Q: The target is a YokE-like PH domain-containing protein from Enterococcus: MNDFKQVFSQSQQFLILQAYIDSQLSSDELMNFTLLETVDEIPVVFYSAGVMIIDPAIDLDQFTHVFFPITKLELQQNETNLTLILFDRKLQFQFSEVEETKQVAEDLIYLYSNRE

The starting design is a 94-residue minibinder: HEEEEEEEVNRFWFNVLGFRFVITQTVIRRPDGTITITIVVILADGREVIFIVDITEDSVTVEQSGAEVSEDELLVYRSFVRNQIRPVIELAAQ

A model of the two together, with the target as the first chain:
């Protein structure tokens, strides 16, 4: 992770990350996903099939990820922090404002709660 | 009641790699097969960058308006716009 961030500019990092996501998600999934970074700077994709935790690398073909299917999202909000509970791990996301944090949480919960 | 214009509205959050923005996307599919995608990028400070994509049988046009932002930011927003167009074009090319 640190090598990826030290070698590339921020825009290059985003474009490379976007290319990896493009290679992993279907066309329909690409139309509706949210991309957040944990407090440990780990990229996490929230999309219709579940949650993808990405481990970036200098070379795109060396990217890996872990996938968690979600039928119900377990989120806990403490002011500007969101904690996502996935099986036996917790991922924490930090935002700048409480209302923004609340809106993100609501949108993520809605994404997984209306799967009809 | 779906023989007429079809509208889909989505909202996505991006908070990664120093970029913080929210996208609202409206996709309008018309009975004649034309498609308009309106993408509003809402920046952390509240400014908006707007992309209007019109897709016809013969053409794809993209018009940008709204706030002026750095070239680095535009690269990011334009890559997202391209990713939103591609699935629509692929589905339309049946």
């Amino acid at each position: 992770m640190n090598d990826f961030k030290q070698v590339f500019s921020q825009s290059q990092q985003f474009l490379i990350l976007q290319a990896y996501i493009d290679s992993q998600l279907s066309s329909d999934e690409l139309m509706n996903f949210t991309l957040l970074e944990t407090v440990d700077e780990i990229p996490v994709v929230f999309y219709s099939a579940g949650v993808m935790i990405i481990d970036p690398a200098i070379d795109l073909d060396q990217f890996t990820h872990v996938f968690f299917p979600i039928t119900k999202l377990e989120l806990q909000q403490n002011e500007t922090n969101l904690t996502l509970i996935l099986f036996d791990r917790k991922l924490q996301f930090q935002f700048s404002e409480v209302e923004e944090t609340k809106q993100v949480a609501e949108d993520l919960i809605y994404l997984y709660s209306n799967r009809e | 009641h779906e023989e007429e214009e079809e509208e889909e509205v989505n909202r996505f959050w991006f908070n990664v790699l120093g970029f913080r923005f929210v996208i609202t996307q409206t996709v309008i599919r018309r009975p004649d097969g034309t498609i308009t995608i309106t993408i509003v990028v809402i920046l952390a400070d509240g400014r908006e960058v707007i992309f209007i994509v019109d897709i016809t049988e013969d053409s794809v046009t993209v018009e940008q308006s709204g706030a002026e932002v750095s070239e680095d930011e535009l690269l990011v927003y334009r890559s997202f716009v391209r990713n939103q167009i591609r699935p629509v074009i692929e589905l339309a090319a049946q």

How does it sit?

A: All structures here are computed models, and the binding outcomes are predictions drawn from them, not measurements. The binder's first strand pairs with a target strand at Leu35 and Glu37. The following loop and second strand lie against the target helix carrying Phe14, while the binder's helix reaches from target Ser11 to Met31.

Q: Taking this as the template, does Val16Phe impair binding?

A: Yes, predicted binding is impaired. In the first strand, valine rests against target Phe14, Leu35 and Glu37. Phenylalanine trades target Leu35 for Leu17 and Pro43, and binder Arg11 loses its salt bridge to target Asp107, suggesting that the bulk shifts the strand.

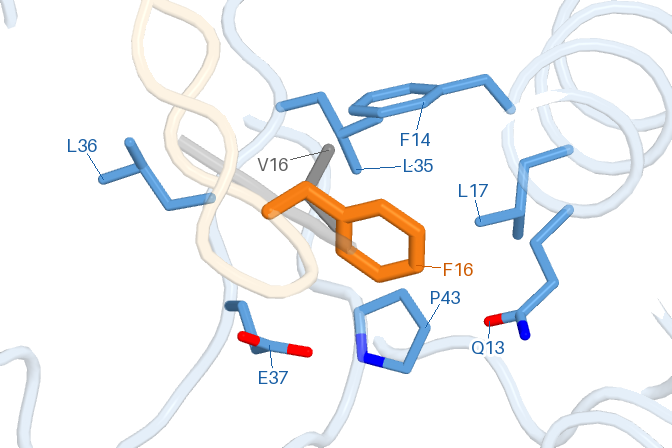
Val16Phe near target Phe14, Leu35 and Glu37, with the old side chain gray, the new orange and target residues blue. Only one of the repeated predictions is pictured each time, with dashes for its possible hydrogen bonds; the text goes by what most predictions agree on, which may be fewer bonds.

Q: Would the Trp13Arg mutant outcompete the template?

A: No, it is predicted to lose. This first-strand tryptophan lies against target Gln103, Val104 and Asp107, hydrogen-bonding to the last. Arginine forms a salt bridge there, but charge apparently cannot replace the broad ring.

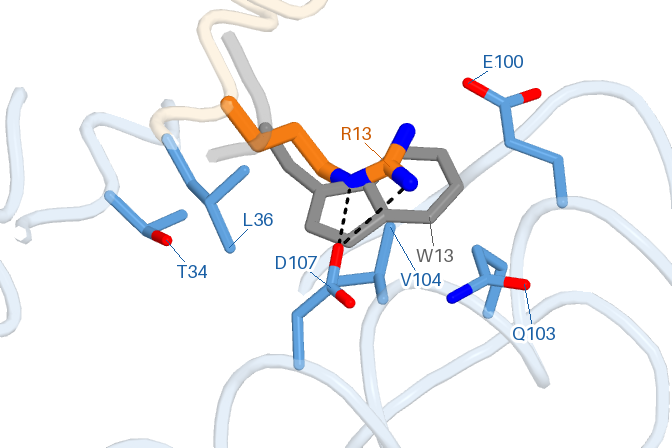
Trp13Arg beside target Gln103, Val104 and Asp107.

Q: Does Phe19Leu, in the second strand, compromise binding?

A: Yes, in the model it does. Phenylalanine spans target Gln10, Ser11 and Phe14, whereas the smaller leucine reaches only the last.

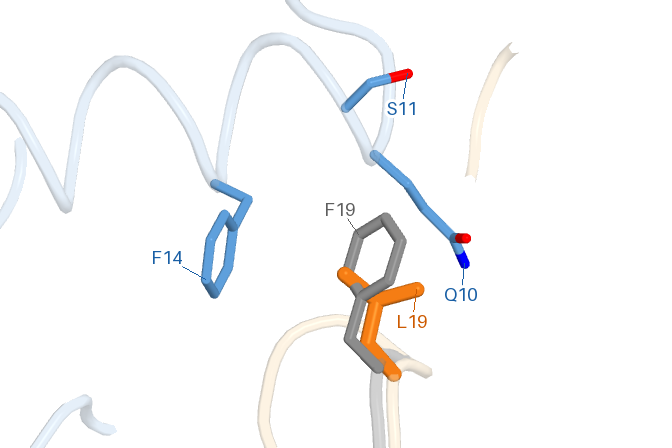
Phe19Leu with target Gln10, Ser11 and Phe14.

Q: Does Gly18Leu tighten or loosen the modelled complex?

A: It loosens it greatly. The loop glycine only grazes target Gln10, yet the mutant cannot be placed reliably. The turn may need glycine's backbone flexibility.

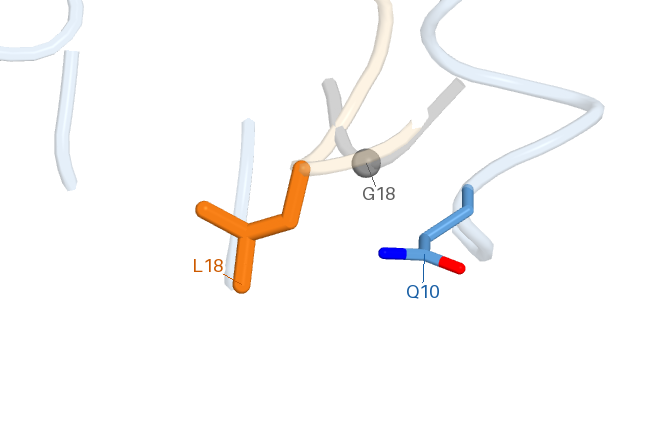
Gly18Leu laid onto the template's pose, near target Gln10.

Q: Do Val16Arg and Gln25Phe together impair binding?

A: Yes, predicted binding is severely impaired. The mutations replace valine's nonpolar contact with target Phe14 and Leu35, and a second-strand glutamine that skims target Met31. No dependable arrangement emerges, and neither mutation can be blamed alone.

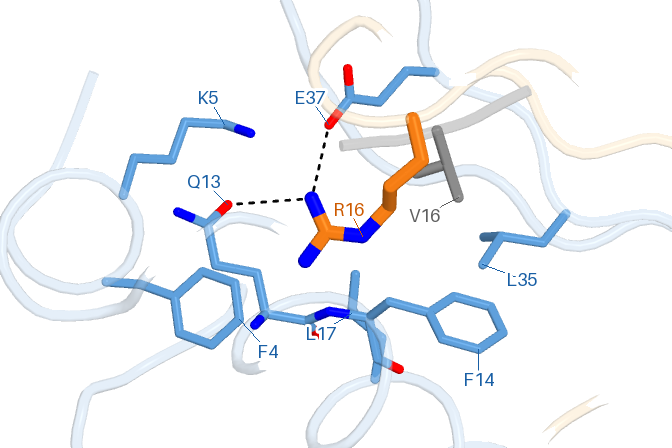
Val16Arg near target Phe14, Leu35 and Glu37.

Q: Would Arg11Tyr outcompete the template?

A: No, it is expected to lose badly. Tyrosine cannot reproduce this first-strand arginine's salt bridge to target Asp107, and the binder's placement becomes uncertain.

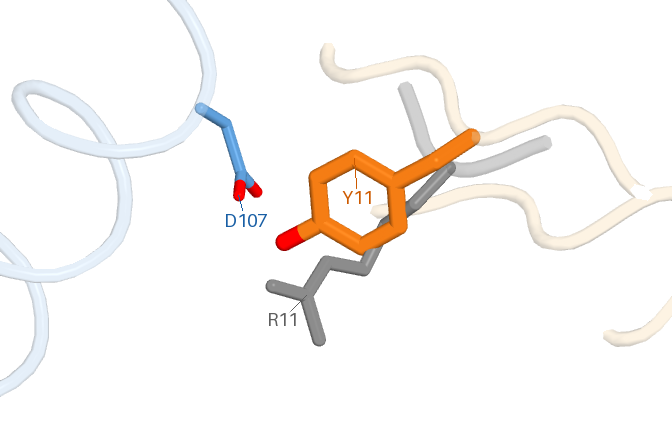
Arg11Tyr laid onto the template's pose, near target Asp107.

Q: Does Asn15Tyr compromise binding?

A: No, it is a predicted improvement and becomes the template. The strand keeps its backbone hydrogen bonds to target Leu35 and Glu37, while tyrosine adds packing against target Leu36, Phe95 and Glu100, hydrogen-bonding to the last. That seems to outweigh binder Arg20's lost hydrogen bond to target Ser96.

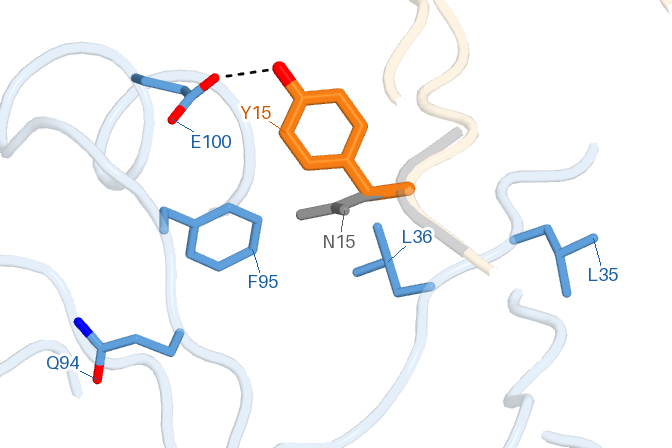
Asn15Tyr beside target Leu36, Phe95 and Glu100.

Q: Does Arg11Met tighten or loosen the complex?

A: The computed complex is far looser, with no trustworthy binding position. Methionine is long and flexible like arginine but, like tyrosine, uncharged, which points to the salt bridge with target Asp107 as what matters.

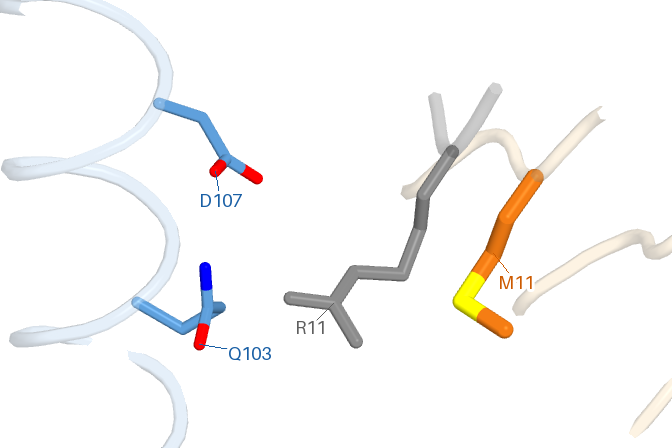
Arg11Met near target Gln103 and Asp107.

Q: Does Asn83Ser, in the helix, impair binding?

A: No, it improves predicted binding and is carried forward. Asparagine hydrogen-bonds to target Asp22, serine to target Gln18. The smaller residue may let the binder settle differently: its Asn10 gains a hydrogen bond to target Met31's backbone, and the two chains' Phe14 residues meet.

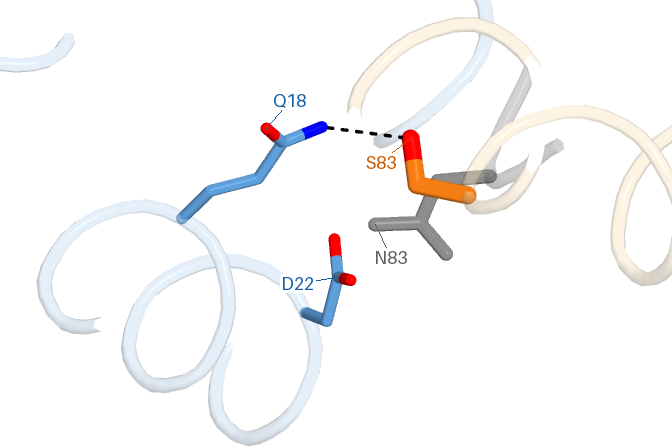
Asn83Ser with target Gln18 and Asp22.

Q: Would Gln84Met outcompete this template?

A: No, it is predicted to fall far behind. The helix glutamine hydrogen-bonds to target Leu30's backbone. Methionine lacks the amide for that and finds no lasting contact.

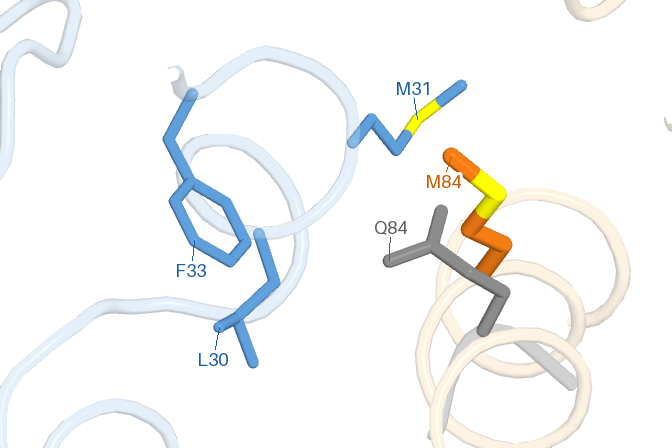
Gln84Met near target Leu30, Met31 and Phe33.

Q: Does Asp72Asn compromise binding?

A: No, its predicted binding about matches the template's, so aspartate stays. Both helix residues rest against target Ser11, suggesting that charge matters little here.

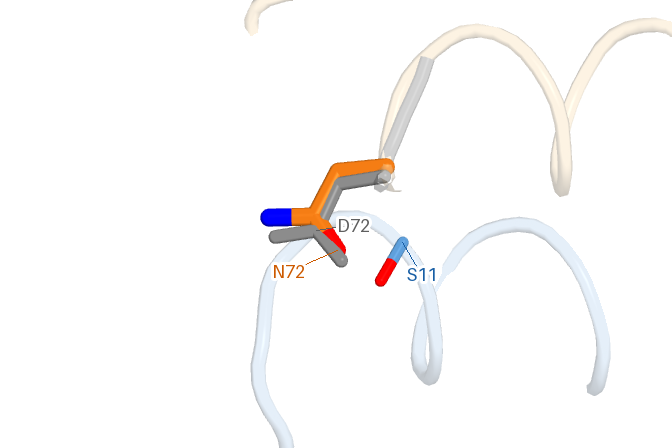
Asp72Asn beside target Ser11.

Q: Do Leu17Phe and Pro87Val together tighten or loosen the complex?

A: They tighten the modelled complex, and both join the template. In the loop, phenylalanine keeps leucine's packing and adds target Phe4, Lys5 and Pro43, though a backbone hydrogen bond to target Gln10 goes. Valine adds target Met31 to proline's contacts with Ser27 and Leu30. Removing proline may also regularize the helix, where binder Ser83 and Arg86 now engage target Asp22. This mutant alone cannot divide the credit.

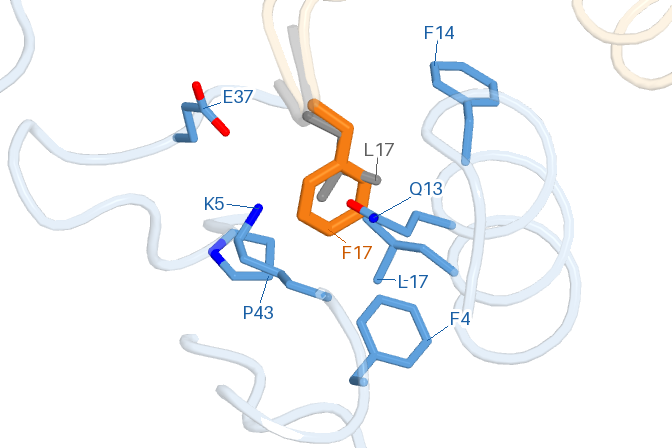
Leu17Phe among target Phe4, Lys5, Phe14 and Pro43.

Q: Does Tyr15Leu impair binding?

A: No, predicted binding is left essentially intact, and tyrosine stays. Leucine loses target Glu100 but keeps the strand pairing and the contacts with target Leu36 and Phe95. Nonpolar packing therefore probably explains tyrosine's advantage over asparagine.

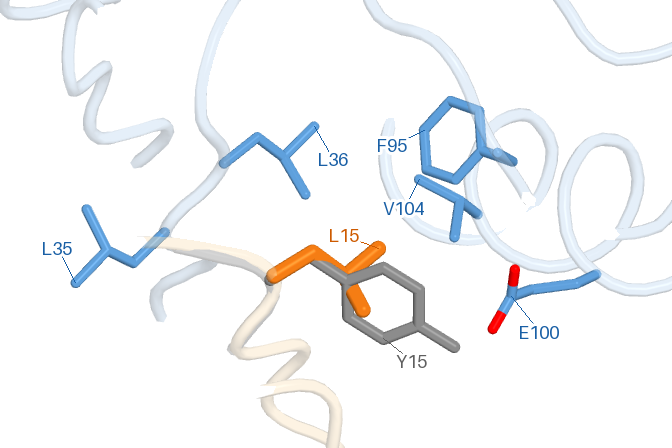
Tyr15Leu beside target Leu36, Phe95 and Glu100.

Q: Would Val16Arg alone outcompete the template?

A: No, the model has it losing. Arginine forms a salt bridge with target Glu37, but gives up valine's packing against target Phe14 and Leu35 and approaches the target's positive Lys5. Neighbouring binder Phe17 also loses part of its packing.

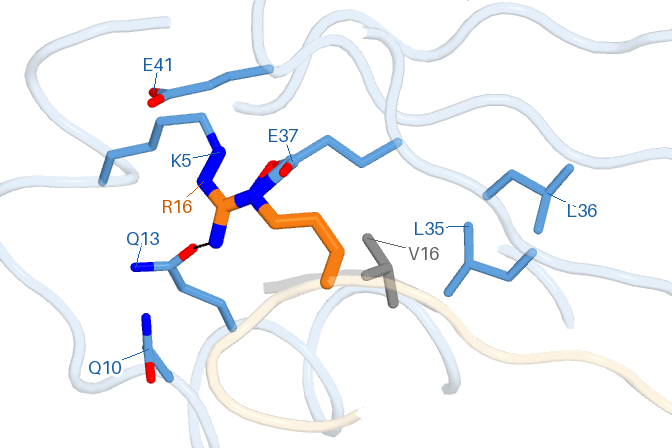
Val16Arg near target Lys5, Gln13 and Glu37.

Q: Does Glu8Met compromise binding?

A: No, it is predicted to be about level, and the template stands. Either first-strand residue merely brushes target Met31.

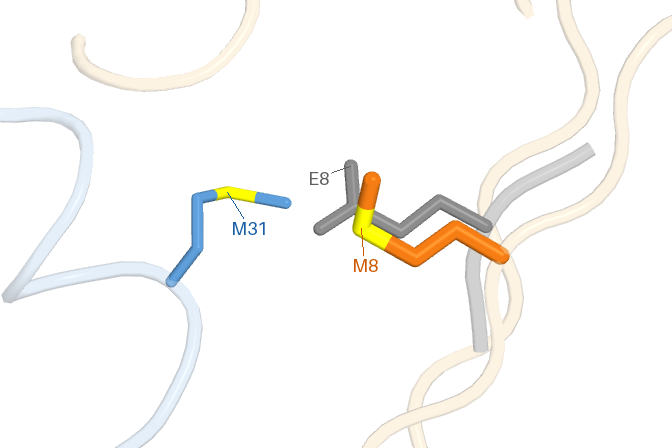
Glu8Met near target Met31.

Q: Does Glu90Asn tighten or loosen the complex?

A: Neither; modelled binding is about the same, and glutamate stays. Asparagine loses the hydrogen bond from this helix position to target Ser27. That bond may be dispensable, or offset by a new salt bridge between binder Arg20 and target Glu100.

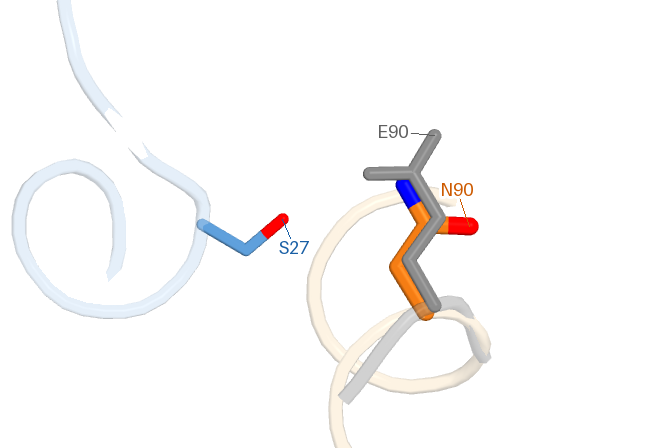
Glu90Asn beside target Ser27.

Q: Do Trp13Lys and Val87Met together impair binding?

A: Yes, predicted binding drops sharply. Lysine forms a salt bridge with target Asp107 but loses tryptophan's contact with target Gln103. Methionine touches the same residues as valine, while binder Asn10 loses its hydrogen bond to target Met31. Trp13Arg makes the missing ring a suspect, but either mutation could contribute.

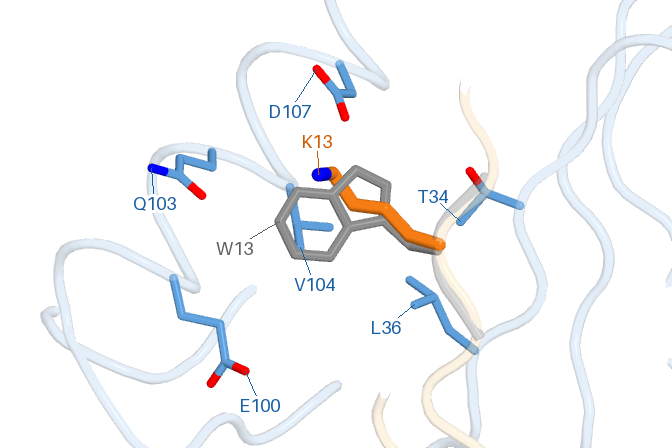
Trp13Lys near target Gln103, Val104 and Asp107.

Q: Would Phe17Leu outcompete the template?

A: Plausibly not; they look evenly matched in the model, so phenylalanine stays. Leucine covers less of the target but regains the backbone hydrogen bond to target Gln10. Since binder Val87 remains, Pro87Val probably supplies most of the earlier pair's gain.

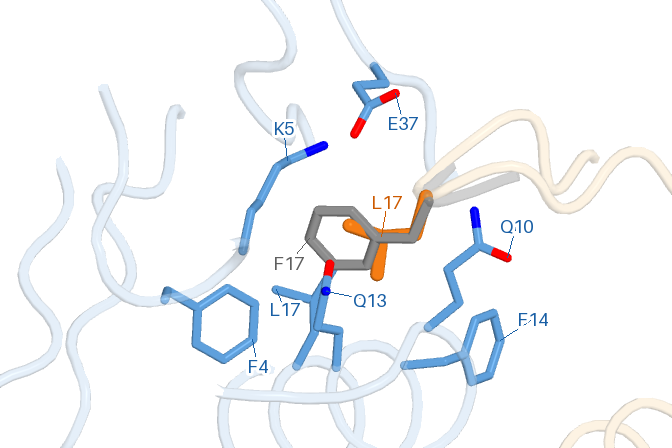
Phe17Leu among target Gln10, Gln13 and Phe14.

Q: Which design is best overall?

A: The one carrying Asn15Tyr, Leu17Phe, Asn83Ser and Pro87Val: HEEEEEEEVNRFWFYVFGFRFVITQTVIRRPDGTITITIVVILADGREVIFIVDITEDSVTVEQSGAEVSEDELLVYRSFVRSQIRVVIELAAQ

Its predicted binding is far better than the starting design's, and its interface is modelled with confidence.

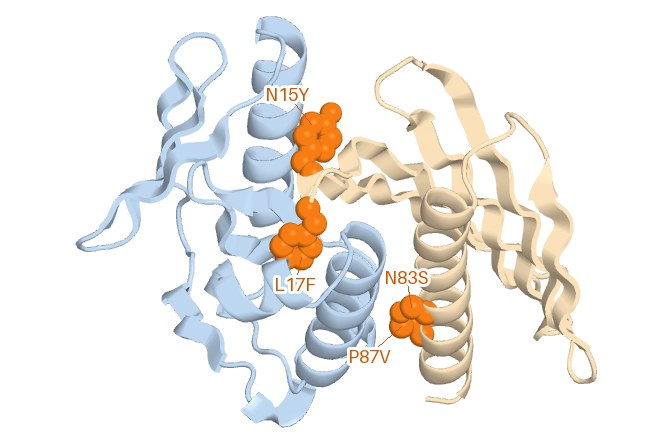
The final complex, with the target pale blue, the binder pale orange and mutated side chains as orange spheres.

Q: What does this target want from a binder?

A: The predictions favor a strand paired with target Leu35 and Glu37. Along that binder strand, they favor arginine at 11 facing target Asp107, tryptophan at 13, tyrosine or leucine at 15 covering target Leu36 and Phe95, and compact, nonpolar valine at 16. Beyond it, the binder does best with leucine or phenylalanine at 17, glycine at 18 and phenylalanine at 19. In its helix, they favor small, polar serine at 83, hydrogen-bonding glutamine at 84 and probably valine over proline at 87. Binder positions 8, 72 and 90 tolerate the mutations tried.

The predictions argue against removing the binder's charge at 11, the glycine at 18 or the amide at 84, and against enlarging 16 or shrinking 19. They also disfavor trading nonpolar packing at 13 or 16 for a positive charge, even when a salt bridge forms.